Target, the nucleoside-triphosphatase ENT71_00760 from a Nitrososphaeria archaeon: MKPTIYVFTGPPGCGKTTAVRIIAERLKANGIPVGGMITNEVRSGGSRTGFELRDISTGETALLAHVGEGAPRVGKYVVFVSNLERLGVSAIIRAVEKGSLVIIDEVGPMELFSQEFINSVEMTLKRSIAAIITVHFKSMHPLAQKVRREATRLIELRRGLPRHEFEGITTEVSEEIASRFGQNVAGE

Starting design, a 65-residue minibinder: MTFEELSAGLTPEQRKRFTKSPAFHDWLWKQSSALIAAEDSGEYTEETAEALRAEFKSLVEYAKR

The predicted pose of the binder on its target:
């Protein structure tokens, strides 16, 4: 069967990571195995100072990026590519291999410094049962464009989306994924 | 607007070559830096967006050679 790929995109602050978390929590509560990586902002004194990635299945975290001097960098942030590969890429590959729902948040400028990350996203598109991938709103990177094209469902969030619409989307996606895992189990 | 729309004038071979070119990757880095800065400031101006699109289109025209 072909992987079922849900892609969330939209401007900053539109709730992409929040939607992913809500769906992940609902599916975990229903006994669906969930893995992959999620990214969160790190703030100090009200200002964003970096980004932290989390392995969903283990809960382990590491810095993805932080304000500072060094390379590689994008904007004011130095990117810790080795942390992404050690923790994030490993989490994605493990989720695919275990037949979990694969979450990749986010296919964005910092992650795209890593060819291993690119390869893991391509593996997810080809070999997962189902995946949720967030894509940076305006990225022109070929991988980001490929993820959008290959989406089973492309969900474009917007700022100020009414709460009932947002909750409707997360509920619908959760139910579709749960059905896919139930259908796949039945087909064993 | 999309990569496909902005690069539509390239043949598949030109597009493959373009996406591997240093000029395109330099542009990607500029766009990424601008997008990240806009997230921090809340300002991704139409002037910035238009300048980036214009540069992209110039790179596409050059890639037709």
């Amino acid at each position: 069967m072909k992987p079922t790929i849900y892609v969330f995109t939209g401007p900053p602050g539109c709730g992409k990571t929040t939607a992913v978390r809500i769906i992940a929590e609902r599916l975990k509560a229903n006994g669906i195995p969930v893995g992959g990586m999620i990214t969160n902002e790190v703030r100090s004194g009200g200002s964003r100072t970096g980004f932290e990635l989390r392995d969903i299945s283990t809960g382990e975290t590491a810095l993805l990026a932080h304000v500072g001097e060094g390379a590689p960098r994008v904007g004011k942030y130095v990117v810790f590519v080795s942390n992404l590969e050690r923790l994030g890429v490993s989490a994605i590959i493990r989720a695919v291999e275990k037949g979990s729902l694969v979450i990749i948040d986010e296919v964005g400028p910092m992650e795209l410094f890593s060819q291993e990350f690119i390869n893991s996203v391509e593996m997810t598109l080809k070999r997962s049962i189902a995946a949720i991938i967030t894509v940076h709103f305006k990225s022109m990177h070929p991988l980001a464009q490929k993820v959008r094209r290959e989406a089973t469902r492309l969900i474009e969030l917007r700022r100020g989306l009414p709460r009932h619409e947002f909750e409707g989307i997360t509920t619908e996606v959760s139910e579709e994924i749960a059905s896919r895992f139930g259908q796949n189990v039945a087909g064993e | 607007m999309t990569f496909e729309e902005l690069s539509a004038g390239l043949t598949p071979e030109q597009r493959k070559r373009f996406t591997k070119s240093p000029a395109f990757h330099d542009w990607l880095w500029k766009q990424s830096s601008a997008l990240i800065a806009a997230e921090d400031s809340g300002e991704y101006t139409e002037e910035t967006a238009e300048a980036l699109r214009a540069e992209f289109k110039s790179l596409v025209e050059y890639a037709k050679r």

The site consisted mostly of target loops, including P12, R73 to K76, P109 and the stretch from H136 to H141. Strand residues R48 and Y77 and helical residues F113, P142 and Q145 completed it. The binder lay against this surface mainly through its third helix, with additional contacts from the other three.

All structures and binding effects described here were predicted by computation, and none is an experimental result. Each step mutated the best design so far, called the parent, and was compared with it.

## Step 1: L35Q

Binder L35, in helix 3, packed against target H136 and K138. With glutamine in its place, the design ranked higher and became the parent. Q35 still lay against H136 and added a hydrogen bond to the backbone of target F137, although binder Q31 lost its bond to the K138 backbone. An amide probably suited this spot because it could pair with exposed loop backbone, which leucine's side chain cannot do.

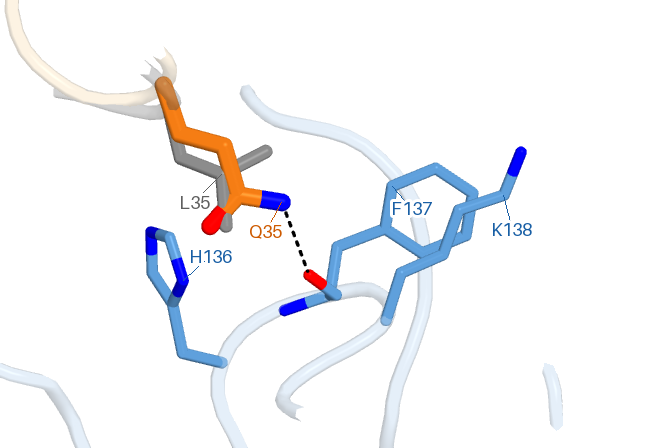
Binder L35Q beside target H136, F137 and K138, with the old side chain gray, the new one orange and target residues blue. Only one of the repeated predictions is pictured each time, with dashes for its possible hydrogen bonds; the text counts only contacts that most of the models share.

## Step 2: L6Y and E39Y

L6, in binder helix 1, only grazed target M140. E39, in helix 3, packed on target P12, formed a salt bridge with R48 and hydrogen-bonded to H136. The double mutant was a far poorer predicted binder and was dropped. It had no reliable modelled pose. Replacing a well-connected carboxylate with a bulky neutral ring was a plausible cause, but L6Y may have contributed.

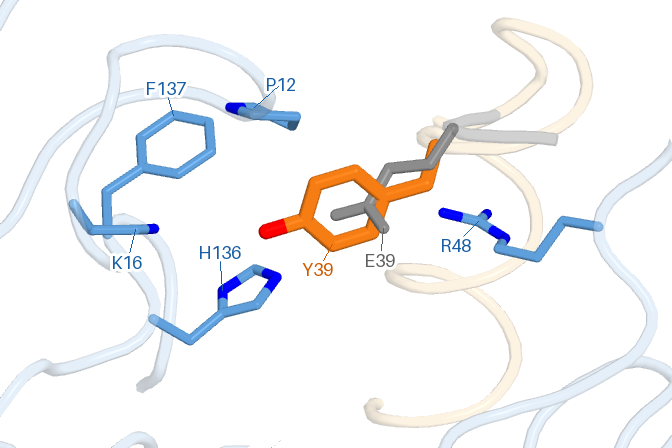
Binder E39Y with target P12, K16, R48, H136 and F137.

## Step 3: F24M

The ring of binder F24, in helix 3, rested on target P142. Methionine made the modelled interaction weaker, so F24 stayed. M24 lost the P142 contact and only brushed target M140. Aromatic faces stack well on proline rings, and a flexible, narrower side chain was probably a poor substitute.

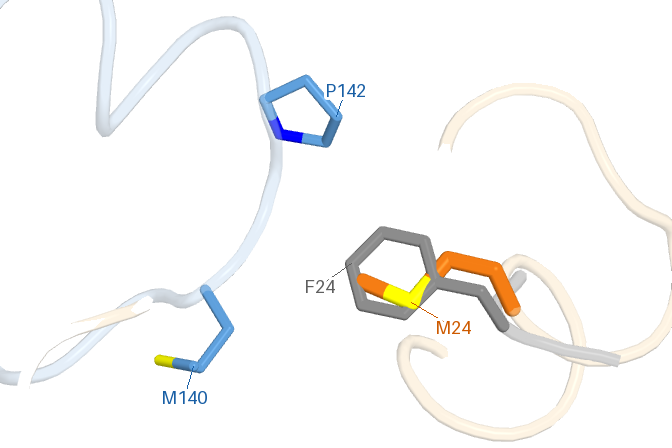
Binder F24M with target M140 and P142.

## Step 4: E4R and S33A

In the parent, binder E4 in helix 1 lightly touched target Q145, and S33 in helix 3 lightly touched V74 and G75. The variant ranked lower and was set aside.

R4 found no steady partner, while A33 kept the same faint contacts. Elsewhere, binder W29 lost its hydrogen bond to the target R73 backbone and gained packing on P109, and binder D40 gained a salt bridge to target K76. These mixed changes did not clearly explain the result or single out either mutation.

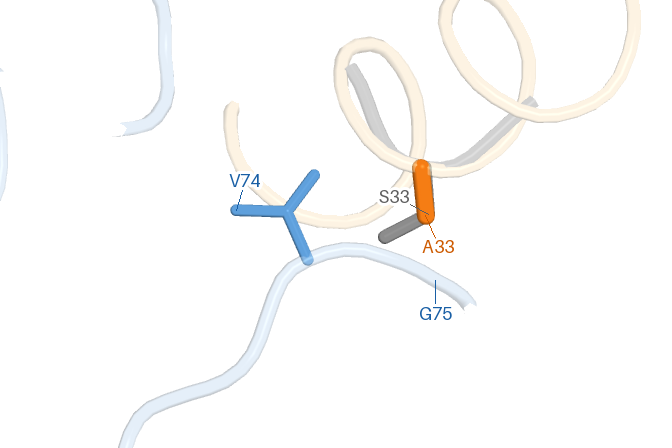
Binder S33A with target V74 and G75.

## Step 5: F3S and I36Y

Binder F3, in helix 1, packed on target M140 and Q145, while I36, in helix 3, packed on Y77 and P109. The modelled interface deteriorated sharply, and the parent was kept. The variant could not be placed with confidence. Serine removed a large hydrophobic surface and tyrosine may have crowded the space that isoleucine had filled, so either could have been responsible.

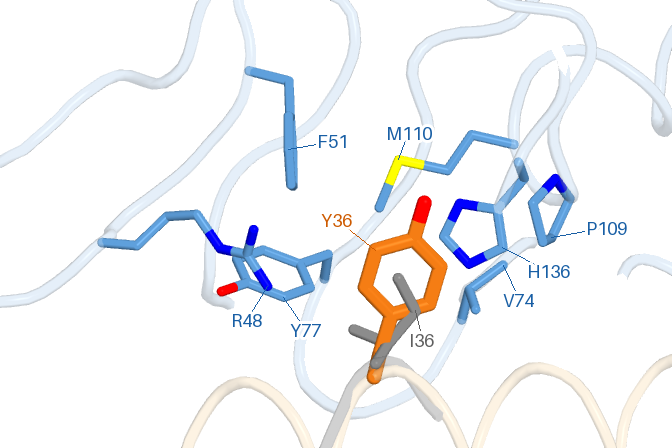
Binder I36Y among target residues including V74, Y77, P109 and H136.

## Step 6: S32V

Binder S32, in helix 3, sat against target P109. Valine was predicted to diminish binding greatly and was not kept. No trustworthy pose emerged. The likely problem was space, since valine branches right next to the backbone and could have held the helix away from the proline.

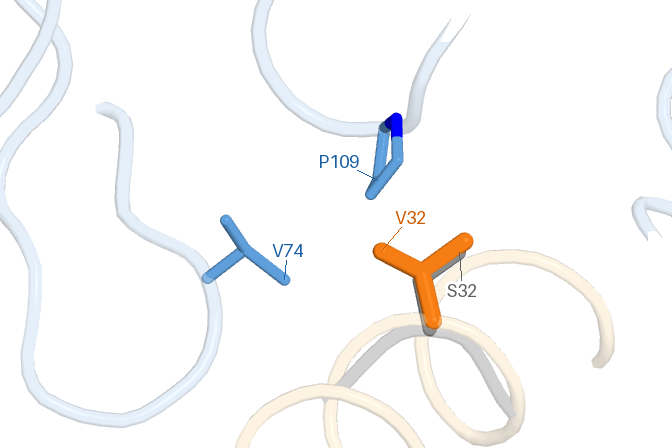
Binder S32V, laid onto the parent's pose, with target V74 and P109.

## Step 7: S32G

The same serine, packed on target P109, was next changed to glycine. The ranking stayed about level, and the parent retained S32. G32 made only slight contact with target V74 and P109. Together with the valine result, this suggested that small size mattered more here than the serine hydroxyl.

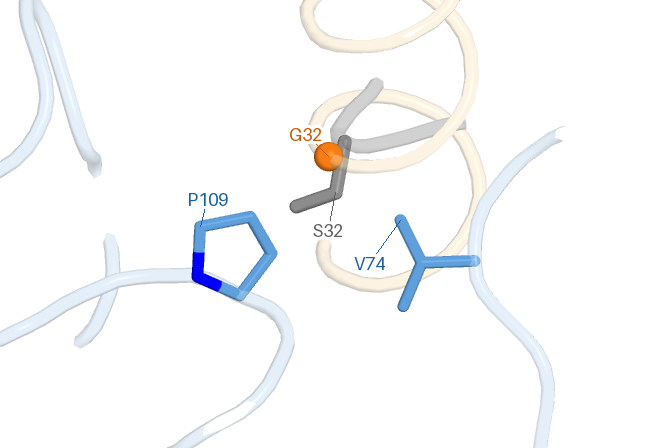
Binder S32G with target V74 and P109.

## Step 8: Q35K

Binder Q35 packed on target H136 and hydrogen-bonded to the F137 backbone. Lysine gave a much poorer predicted binder, so glutamine remained. The model offered no dependable pose. Lysine cannot accept a hydrogen bond as an amide can, and its positive charge may have been unwelcome near target K138.

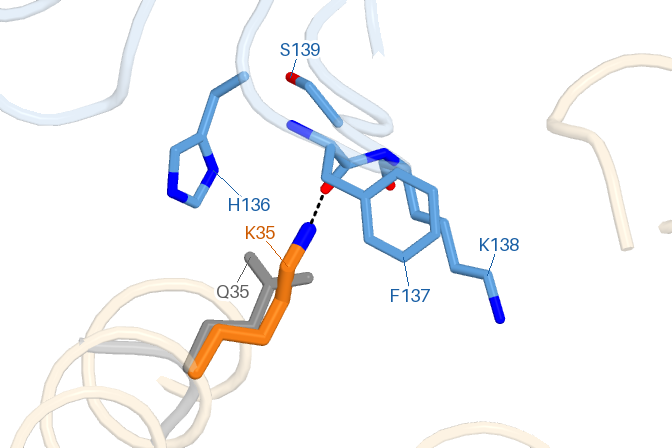
Binder Q35K with target H136, F137, K138 and S139.

## Step 9: L6F and F24M

Binder L6 made marginal contact with target M140, and F24 packed on P142. With both replaced, the modelled interaction got weaker, and neither mutation was carried forward. F6 did pack on M140, but M24 again lost P142 and only skimmed M140. Because F24M alone had also ranked lower, the added packing from F6 apparently failed to make up for it.

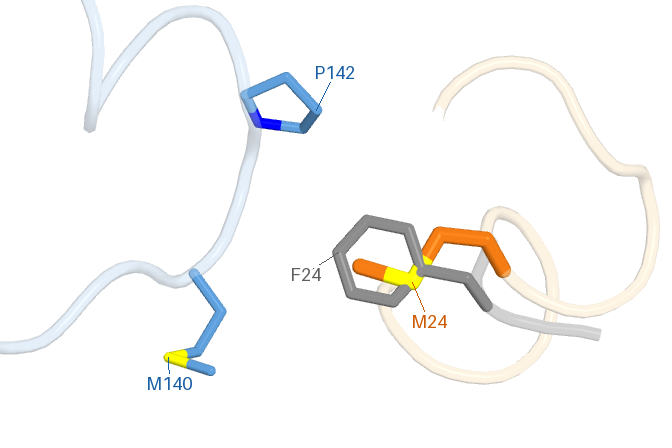
Binder F24M with target M140 and P142.

## Step 10: F3D and I36L

This pair replaced binder F3, which lay on target M140 and Q145, and I36, which lay on Y77 and P109. The design ranked far lower and was discarded. Its pose was too uncertain to assign contacts. Aspartate put a charge where a ring had covered methionine, and leucine, though as large as isoleucine, has a different shape. As in step 5, the two positions changed together, so their effects could not be separated.

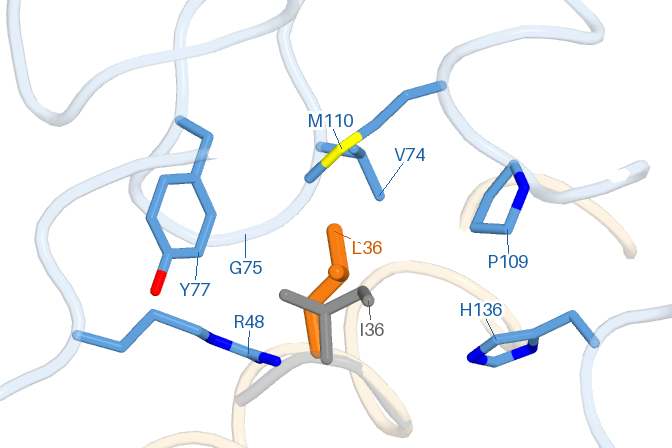
Binder I36L, laid onto the parent's pose, among target residues including V74, Y77, P109 and H136.

## Step 11: E4Q

Binder E4 had only a glancing contact with target Q145. Changing it to glutamine left predicted binding essentially unchanged, and the parent stood. Q4 touched Q145 just as lightly, suggesting that the negative charge counted for little. Binder Q35 lost its bond to the target F137 backbone in this model, a caution against attributing too much to that single bond.

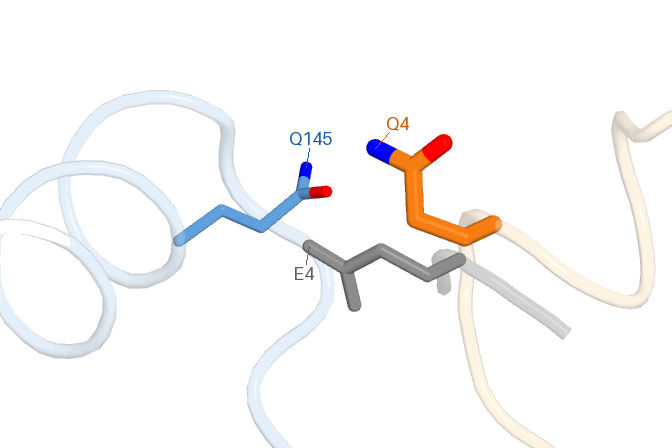
Binder E4Q with target Q145.

## Step 12: E4D and Q31Y

Binder E4 grazed target Q145, and Q31, in helix 3, had no steady target contact in the parent. The modelled interface improved, and both mutations entered the new parent.

D4 made no lasting contact, whereas Y31 hydrogen-bonded to the target K138 backbone and packed on M140. Tyrosine offers both a polar group and a ring, which would suit exposed backbone next to a methionine. That made Q31Y the likelier contributor, though it was not tested alone.

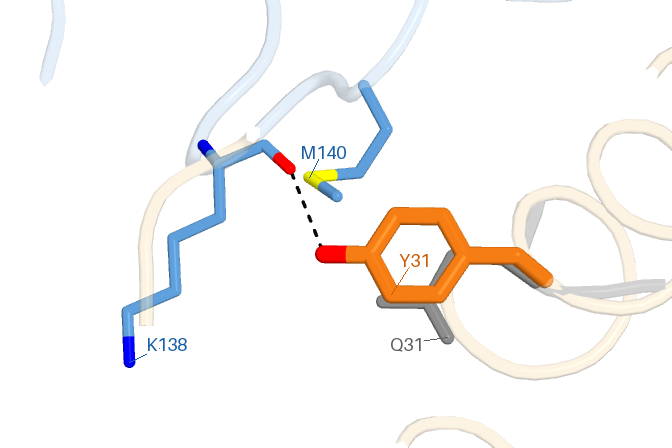
Binder Q31Y with target K138 and M140.

## Step 13: D26N and T45S

Neither binder D26, in helix 3, nor T45, in the loop after it, touched the target steadily. Together the mutations were predicted to boost binding, and both were carried forward. N26 and S45 also made no steady contact, so the contacts did not explain the gain. An effect on the binder's own fold or net charge was possible.

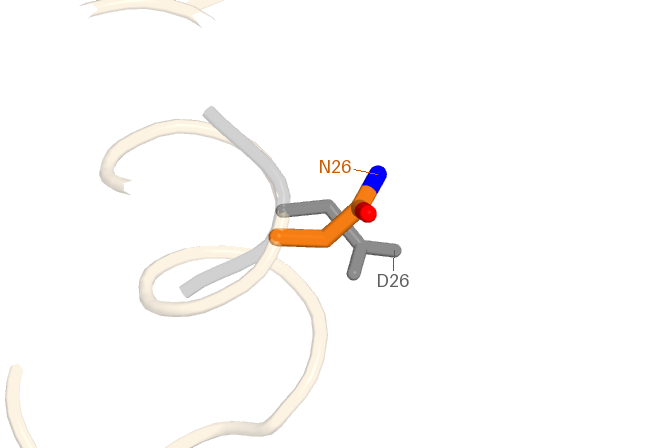
Binder D26N, with no target residue close enough to be drawn.

## Step 14: Y31Q and Q35L

Binder Y31 bonded to the target K138 backbone and packed on M140, while Q35 packed on H136 and bonded to the F137 backbone. Restoring both starting residues made the modelled interaction much weaker, so the parent was retained.

Q31 kept the K138 bond but lacked the M140 packing, and L35 packed on H136 and K138 without the F137 bond. This supported the value of Y31 and Q35 as a pair, probably because each combined packing with backbone hydrogen bonding.

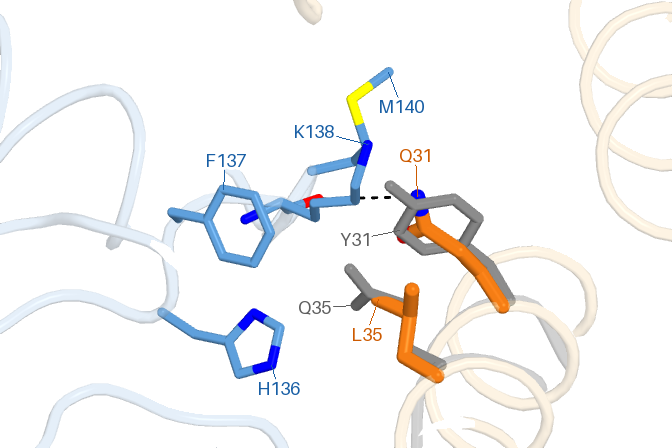
Binder Y31Q and Q35L with target H136, F137, K138 and M140.

## Step 15: T48K

Binder T48, in helix 4, had no steady contact with the target. The lysine variant ranked about the same and was not adopted. K48 did not engage the target either, which probably explained why a longer, charged side chain was tolerated.

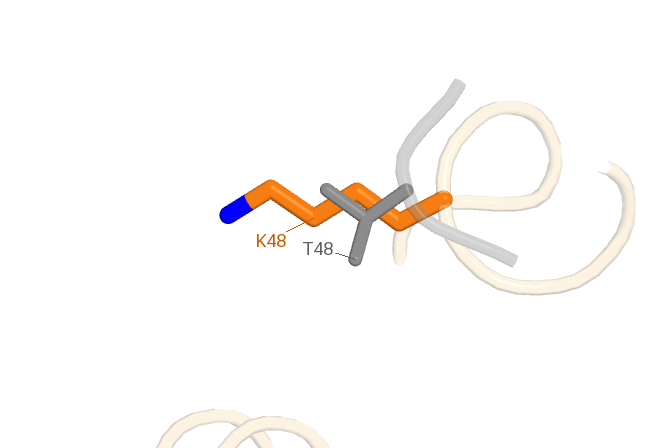
Binder T48K, with no target residue close enough to be drawn.

## Step 16: E39P

Binder E39 packed on target P12, paired with R48 and hydrogen-bonded to H136. Proline produced a far poorer predicted binder and was rejected. No convincing pose was found. Proline removed the carboxylate and could also have distorted helix 3, so charge was not necessarily the whole explanation.

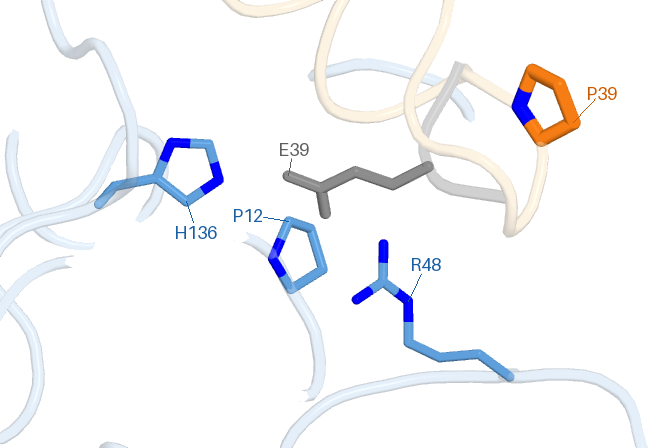
Binder E39P, laid onto the parent's pose, with target P12, R48 and H136.

## The final design

The best design was the one from step 13, carrying E4D, D26N, Q31Y, L35Q and T45S. It ranked far higher than the start, and its interface was predicted with confidence.

Final sequence: MTFDELSAGLTPEQRKRFTKSPAFHNWLWKYSSAQIAAEDSGEYSEETAEALRAEFKSLVEYAKR

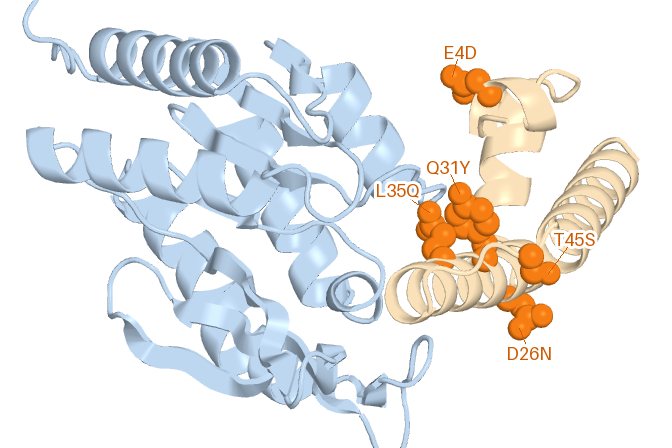
The whole final complex, with the target pale blue, the binder pale orange and side chains that differ from the start as orange spheres.

## What this target wants from a binder

The predictions favored an interface carried by binder helix 3, with hydrophobic cover for target M140 and P142. Binder F3, W27, L28, Y31 and F56 gathered around M140, and T19 and F24 met P142. Position 24 did better with an aromatic ring than with methionine. Along the target's H136 to M140 loop, the preferred side chains both packed and hydrogen-bonded to backbone: tyrosine at binder position 31 and glutamine at 35, where leucine and especially lysine fared worse.

Near target P109, the models favored a small residue at binder position 32, serine or glycine, with I36 packing on P109 and Y77. Binder E39 and D40 supplied carboxylates for target R48, and W29 and S33 bonded to the backbone of target R73 and G75. Of these four, only E39 was mutated alone.

The predictions argued against valine at binder position 32, lysine at 35 and proline at 39. Tyrosine at 39, small polar residues at 3, and tyrosine or leucine at 36 were also suspect, although each appeared only in a double mutant. Binder positions 4 and 48, with little or no target contact, looked more tolerant.